# Shaping a nanobody against a NifU domain protein

The target is a bacterial NIF system FeS cluster assembly NifU C-terminal domain-containing protein.

Target sequence: MSDQSIPERINIILQEIRPFLLEDGGDVEFVNYEVDTNVAEIRLLGACKTCPMQLMTLRGGIERFILAGIPEIKRVESVR

Starting nanobody, numbered sequentially along the chain: QVQLQESGGGLVQAGGSLRLSCAASRSVKIIFKANWYRQPPGMQRELVATIVGEVLVEYADSVKGRFTISRDRARNTVYLQMNSLKPEDTGVYYCNALVVEGSLTDFGDYWGQGTQVTVSS

This is the structural model for those sequences.
Amino acid sequence: MSDQSIPERINIILQEIRPFLLEDGGDVEFVNYEVDTNVAEIRLLGACKTCPMQLMTLRGGIERFILAGIPEIKRVESVR
Amino acid sequence: QVQLQESGGGLVQAGGSLRLSCAASRSVKIIFKANWYRQPPGMQRELVATIVGEVLVEYADSVKGRFTISRDRARNTVYLQMNSLKPEDTGVYYCNALVVEGSLTDFGDYWGQGTQVTVSS
Repeated sequence: MSDQSIPERINIILQEIRPFLLEDGGDVEFVNYEVDTNVAEIRLLGACKTCPMQLMTLRGGIERFILAGIPEIKRVESVR
Repeated sequence: QVQLQESGGGLVQAGGSLRLSCAASRSVKIIFKANWYRQPPGMQRELVATIVGEVLVEYADSVKGRFTISRDRARNTVYLQMNSLKPEDTGVYYCNALVVEGSLTDFGDYWGQGTQVTVSS
């Protein structure tokens, strides 16, 4: 059954993609979902936190999978 | 470079069952999201079922309780188990999948060629 809340669905998706981040020494965690703006907030960890690839990983990877999996979400932002 | 290959279609009497398969033509890291669509004769293509990961599933109302989508990670294959088939289920069934081929930024959105399902009354 797919009755999970948006935060639960975000976490399920993040678990599916975490192995790819771990291979590069990075990780990701869910922070918050803002219902008024439909923005998911995540935190990039490890190598992804400070590397020049941070925007590419967020926009070219993580965001695309979250948006593909949860159409209600408008955008994904990284927080510190 | 990845091709999705559908199988399992055919002719079946009303009340029968079929299992459709959608396999990647080569090993991929993960099939992240997959959809089954169908196009009935003379009608628009419609979404039948979606799976994201292993547990996030959605179904069209017309197939709920009769169809089940699932993913076999080891075989890089997505299935559609179709039970209690009706003539209205007749159409060409297409799979569509978002796959990760290498790294998280190395992914593609692919379609299969379609497989015919014909349900006779």

Every structure and outcome here comes from computation, and none from a measurement of binding.

## The CDR1 and CDR2 loops, with their CDR3 neighbours

Q: With the starting nanobody as the template, what do F32W and K33Y in CDR1 do?

A: They are predicted to weaken binding greatly. The template's F32 lies against target I13, E16 and F65, whereas the larger W32 meets G61, I62 and F65. Y33 hydrogen-bonds to target R64, replacing the lysine's bond to the A68 backbone. The nanobody shifts and CDR2 gives up contacts with target R9, I12 and I13, which may outweigh the gains.

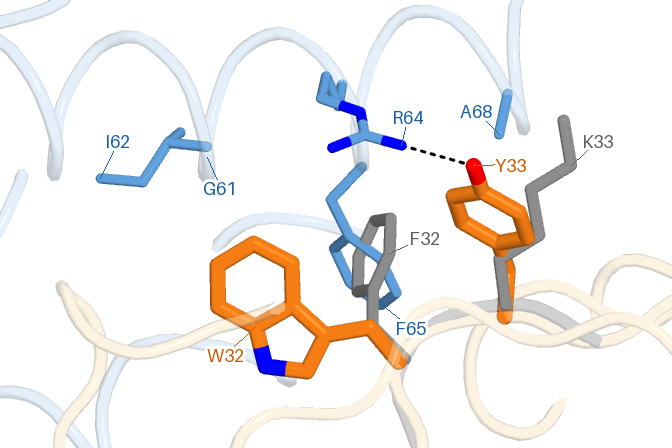
F32W and K33Y near target G61, I62, R64, F65 and A68, with the old binder laid onto the new pose, old side chains gray, new ones orange and target residues blue. In every panel, a dashed line is a polar contact in that particular model; the text goes by what most predictions agree on, which may be fewer bonds.

Q: What about V52F in CDR2 with G102L in CDR3?

A: This mutant is also predicted to weaken binding greatly. In the template, V52 rests on target I13 and G69, and G102 grazes target F20. The mutant cannot be placed reliably, so there are no new contacts to explain the loss.

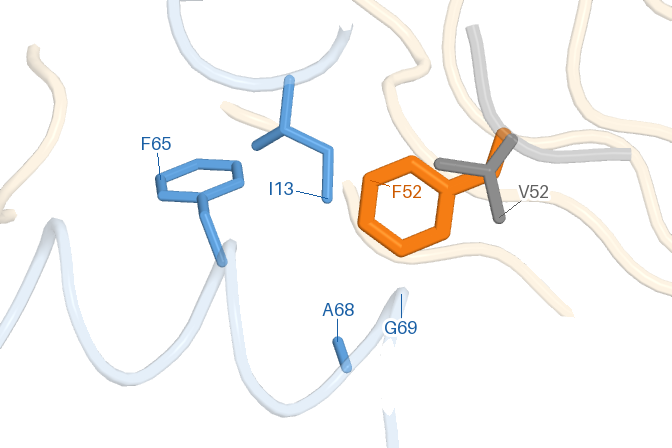
V52F beside target I13, F65, A68 and G69.

Q: How do F32Y, V57I, V100I and F107I fare, spread across all three loops?

A: Together they are predicted to weaken binding. Y32 adds a hydrogen bond to the target's F65 backbone, and I100 and I107 keep their predecessors' partners. I57 loses a backbone hydrogen bond to target S2. No single substitution can be blamed.

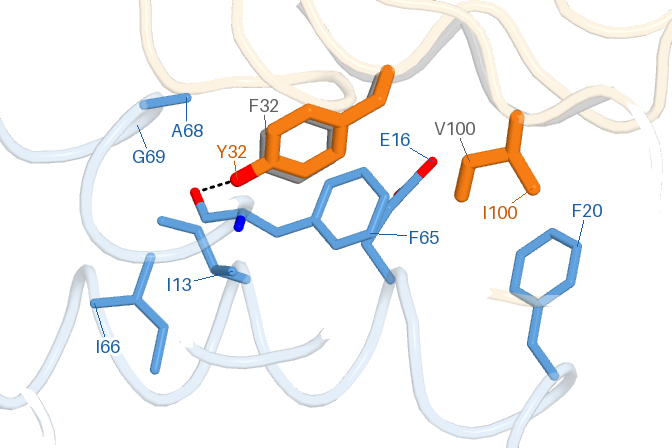
F32Y and V100I among target I13, E16, F20 and F65.

Q: Does V57S alone, in CDR2, matter?

A: Predicted binding is about unchanged. The bond to target S2 disappears again, which suggests that it contributes little.

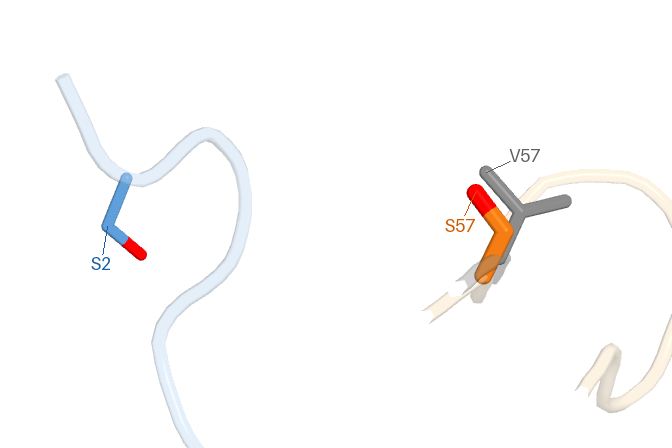
V57S next to target S2.

## CDR3 beside target F20, R64 and F65

Q: What happens when V100Y puts a ring into CDR3?

A: The substitution is predicted to weaken binding. Tyrosine touches target F20 and F65, as valine does, but the nanobody's L104 loses its hold on target I17 and F20. The ring probably crowds this useful neighbour.

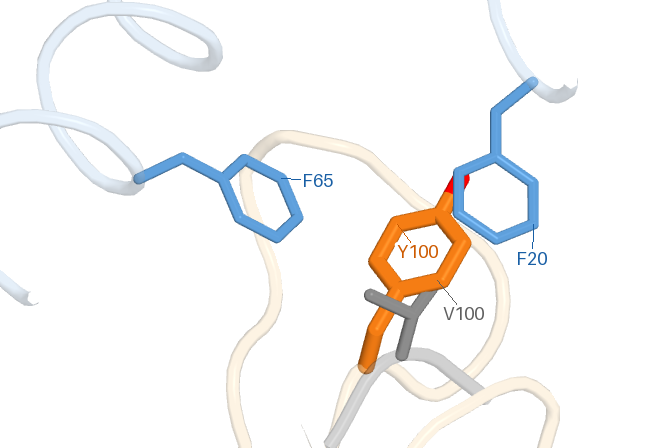
V100Y with target F20 and F65.

Q: And when F107T takes a ring out of the same loop?

A: This is predicted to strengthen binding, and the mutant becomes the template. F107 leans on target R64 and F65, while T107 keeps the F65 contact and hydrogen-bonds to R64. A small hydroxyl-bearing side chain plausibly suits the polar end of arginine. The nanobody also picks up contacts with target M1 and Q4.

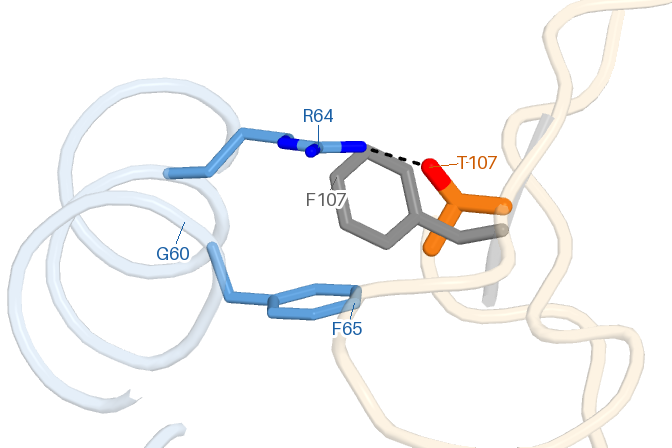
F107T near target G60, R64 and F65.

## CDR1 and CDR3 around target F65

Q: With T107 in place, what follows from F32Y and K33R in CDR1 plus V100I and L104I in CDR3?

A: The set is predicted to weaken binding sharply. R33 loses the lysine's hydrogen bond to the target's A68 backbone. Y32 bonds to the target's F65 backbone, and both isoleucines preserve the earlier hydrophobic contacts. The lost bond may contribute, but the contacts hardly explain so large a drop.

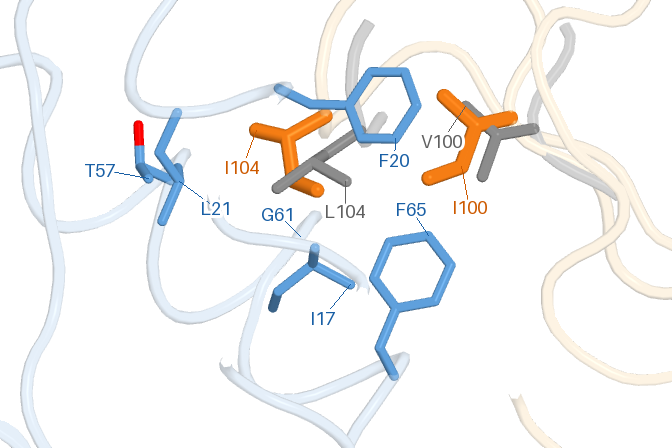
L104I and V100I among target I17, F20, L21, G61 and F65.

Q: Suppose F32I in CDR1 is paired with G102D in CDR3?

A: Binding is predicted to weaken greatly. The template's F32 spans target I13, E16, I17 and F65, but I32 reaches only F65. D102, like glycine, just brushes target F20. Losing the ring's broad surface is a likely cause, although the substitutions are not tested separately.

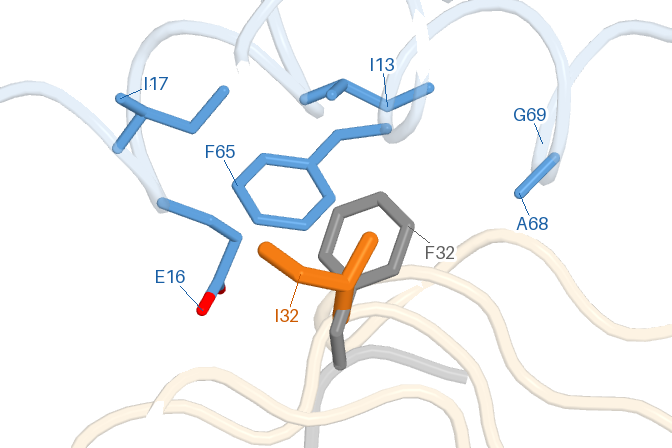
F32I facing target I13, E16, I17 and F65.

Q: What do V100I and G102R do within CDR3?

A: They leave predicted binding about level, and the template stays. I100 keeps valine's contacts with target F20 and F65. Even the long R102 only skims target F20, so position 102 appears peripheral.

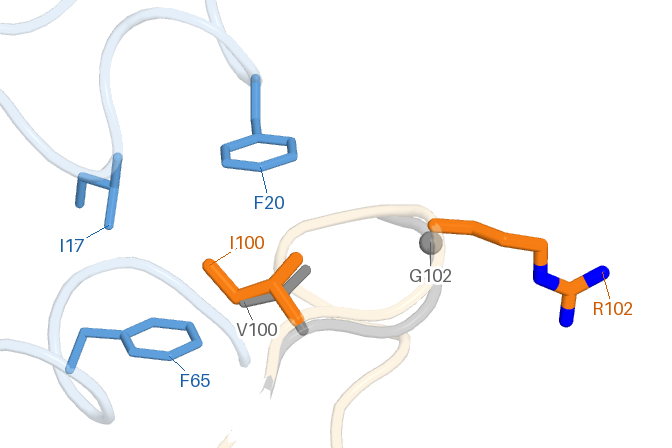
V100I and G102R near target I17, F20 and F65.

Q: How about F32Y and L104I by themselves?

A: The pair is predicted to weaken binding. Y32 again bonds to the target's F65 backbone but loses target I17. I104 keeps leucine's partners, target I17, F20, L21 and F65, and adds G61. Burying a hydroxyl may cost more than its bond returns, though isoleucine's different branching could also matter.

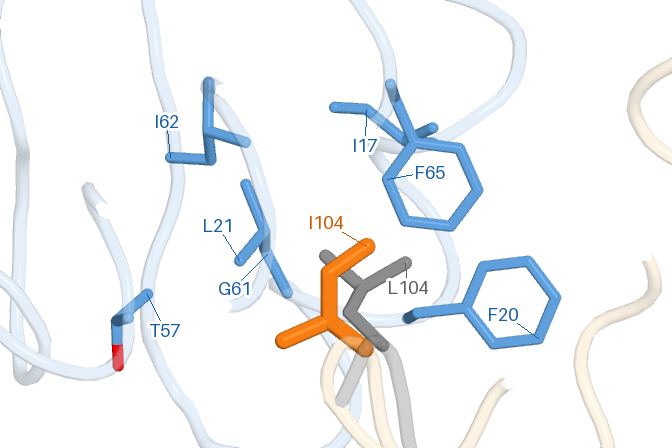
L104I surrounded by target I17, F20, L21, G61 and F65.

## The loops along the target's I13–F20 face

Q: What comes of I30L in CDR1 with G53F in CDR2?

A: This mutant is predicted to strengthen binding and is the new template. L30 keeps target F20 but lets go of E16. Where G53 scarcely reaches target E16, F53 settles against I13, E16, I17 and F65. The pose moves, the nanobody's F32 cedes target I13 and I17, and its K33 loses the bond to target A68. The new ring's cover of this mostly hydrophobic patch is a plausible source of the gain, though it is not isolated from I30L.

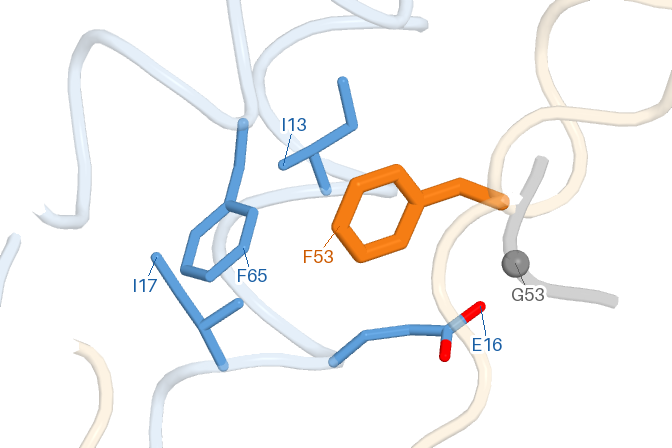
G53F with target I13, E16, I17 and F65.

Q: On this template, what do V100I and L104I in CDR3 change?

A: Predicted binding holds roughly steady, and neither is adopted. Both keep the earlier contacts, with I104 adding target G61, while the nanobody's F32 takes target I13 and I17 back from F53. This tolerance hints that tyrosine caused the earlier loss with F32Y and L104I, although the template differs.

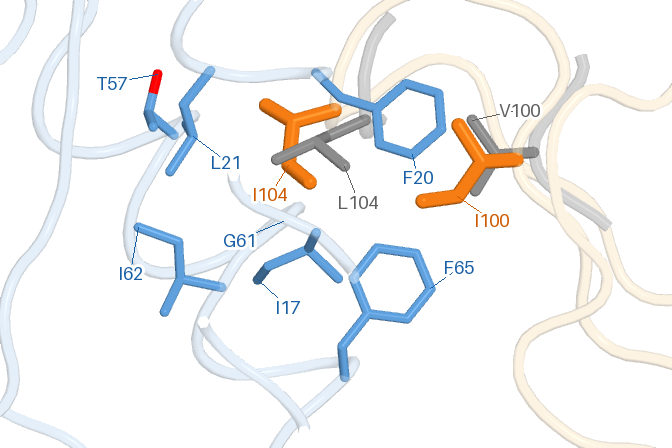
L104I and V100I beside target I17, F20, L21, G61 and F65.

Q: What if CDR2 receives F53V, E54L and V55F, alongside V100I in CDR3?

A: These are predicted to weaken binding greatly. Of the ring's partners, V53 retains only target E16. The template's V55 touches target R9, I12, I13 and G69, but F55 meets only I12, and the pose shifts. L54 removes a negative charge near target E16, and I100 keeps valine's contacts. Lost packing apparently outweighs any relief from repulsion.

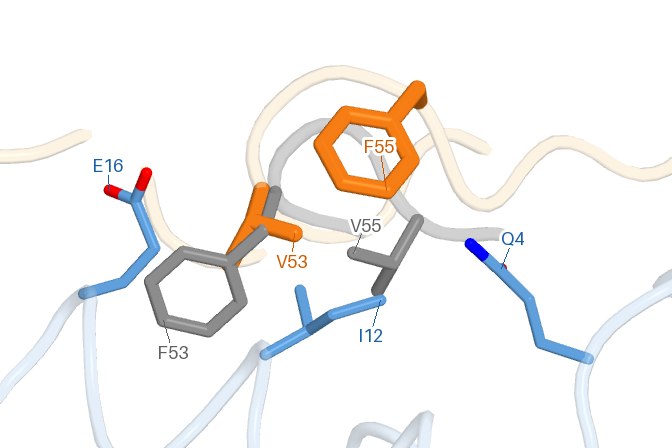
V55F and F53V near target Q4, I12 and E16, with the old binder laid onto the new pose.

Q: How does a mutant with L30Y, F53L, V55S and T107K, spanning all three loops, compare?

A: Here too, binding is predicted to weaken greatly. Y30 gains a hydrogen bond to target E16, but in the shifted pose framework R71 loses its salt bridge to that residue. L53 reaches only target I12 and E16, and S55 has no lasting contact. K107 gives up the hydrogen bond to target R64 and brings a like charge near it. Any of these losses could contribute.

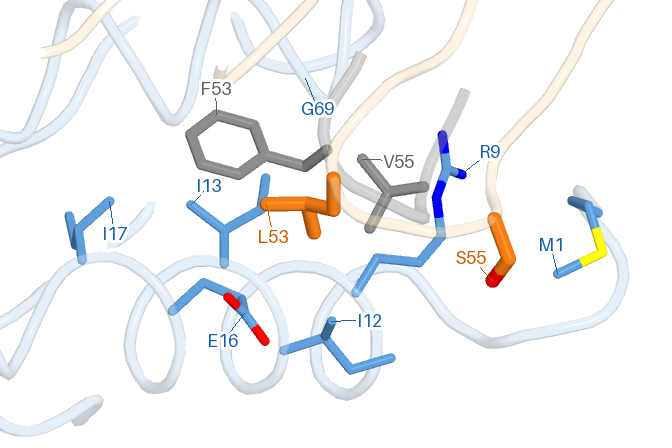
F53L and V55S among target R9, I12, I13, E16, I17 and G69.

## The rim of the interface

Q: What does reversing a CDR2 charge with E54R do?

A: Predicted binding is essentially the same, so the template keeps E54. That glutamate sits near the target's similarly charged E16, whereas R54 lies along target I12. The apparent repulsion seems to cost little, perhaps because water screens it.

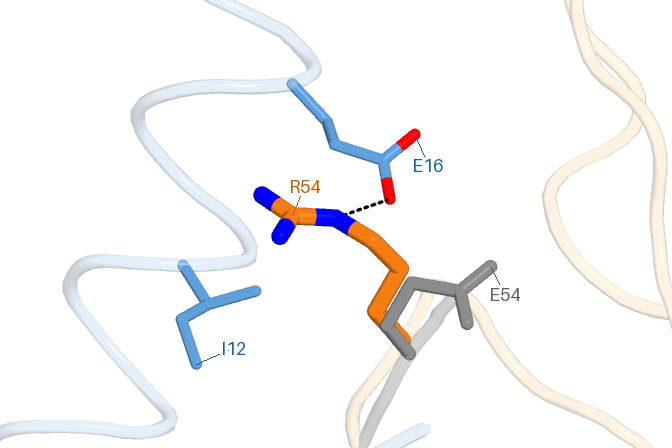
E54R beside target I12 and E16.

Q: What is the effect of K29R and F32Y in CDR1, L56R in CDR2 and V100I in CDR3?

A: The combination is predicted to strengthen binding and becomes the template. R29 stays against target F20 and adds a salt bridge to E23. R56 keeps leucine's contact with target P71, adds G69 and hydrogen-bonds to the A68 backbone. Y32 and I100 keep their predecessors' partners.

The arginines are plausible contributors, but neither is isolated, and the nanobody's K29 forms the same bridge in several poorer mutants. Tyrosine may be tolerated now because position 32 touches only target F65.

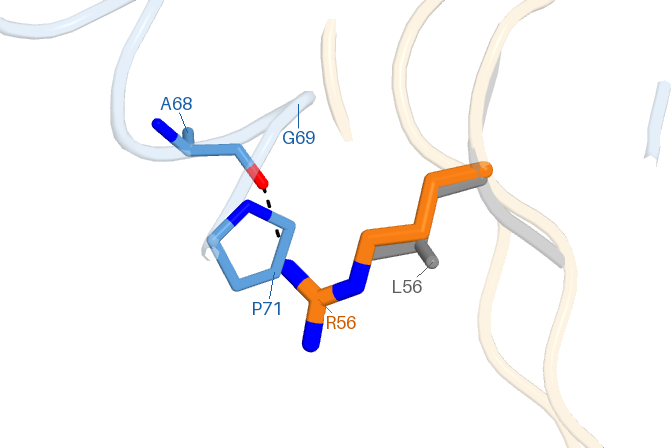
L56R with target A68, G69 and P71.

## The whole interface

The best design carries K29R, I30L, F32Y, G53F, L56R, V100I and F107T. Together they are predicted to strengthen binding greatly over the start, and the interface is modelled with confidence.

Final sequence: QVQLQESGGGLVQAGGSLRLSCAASRSVRLIYKANWYRQPPGMQRELVATIVFEVRVEYADSVKGRFTISRDRARNTVYLQMNSLKPEDTGVYYCNALVIEGSLTDTGDYWGQGTQVTVSS

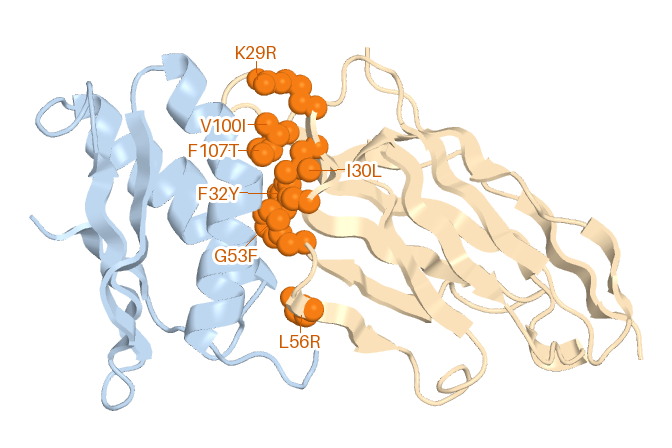
The final complex, with the target pale blue, the nanobody pale orange and side chains that differ from the start as orange spheres.

The predictions favor hydrophobic cover of the target's helical face around I13, I17, F20 and F65. On the nanobody, that means an aromatic ring at 53, a compact valine at 55, valine or isoleucine at 100, and leucine or isoleucine at 104.

Around this core they favor matched polar partners. Threonine at 107, facing target R64, has the most direct support. Framework R71 and R73 pair with target E16, and the best design adds arginines at 29 and 56 for target E23 and the A68 backbone. Nanobody positions 54 and 57 appear more forgiving.

The predictions disfavor tyrosine at 100. On the less certain evidence of combined substitutions, they also argue against tryptophan or isoleucine at 32, tyrosine there before F53 is present, phenylalanine at 52 or 55, smaller aliphatic residues at 53, serine at 55 and lysine at 107.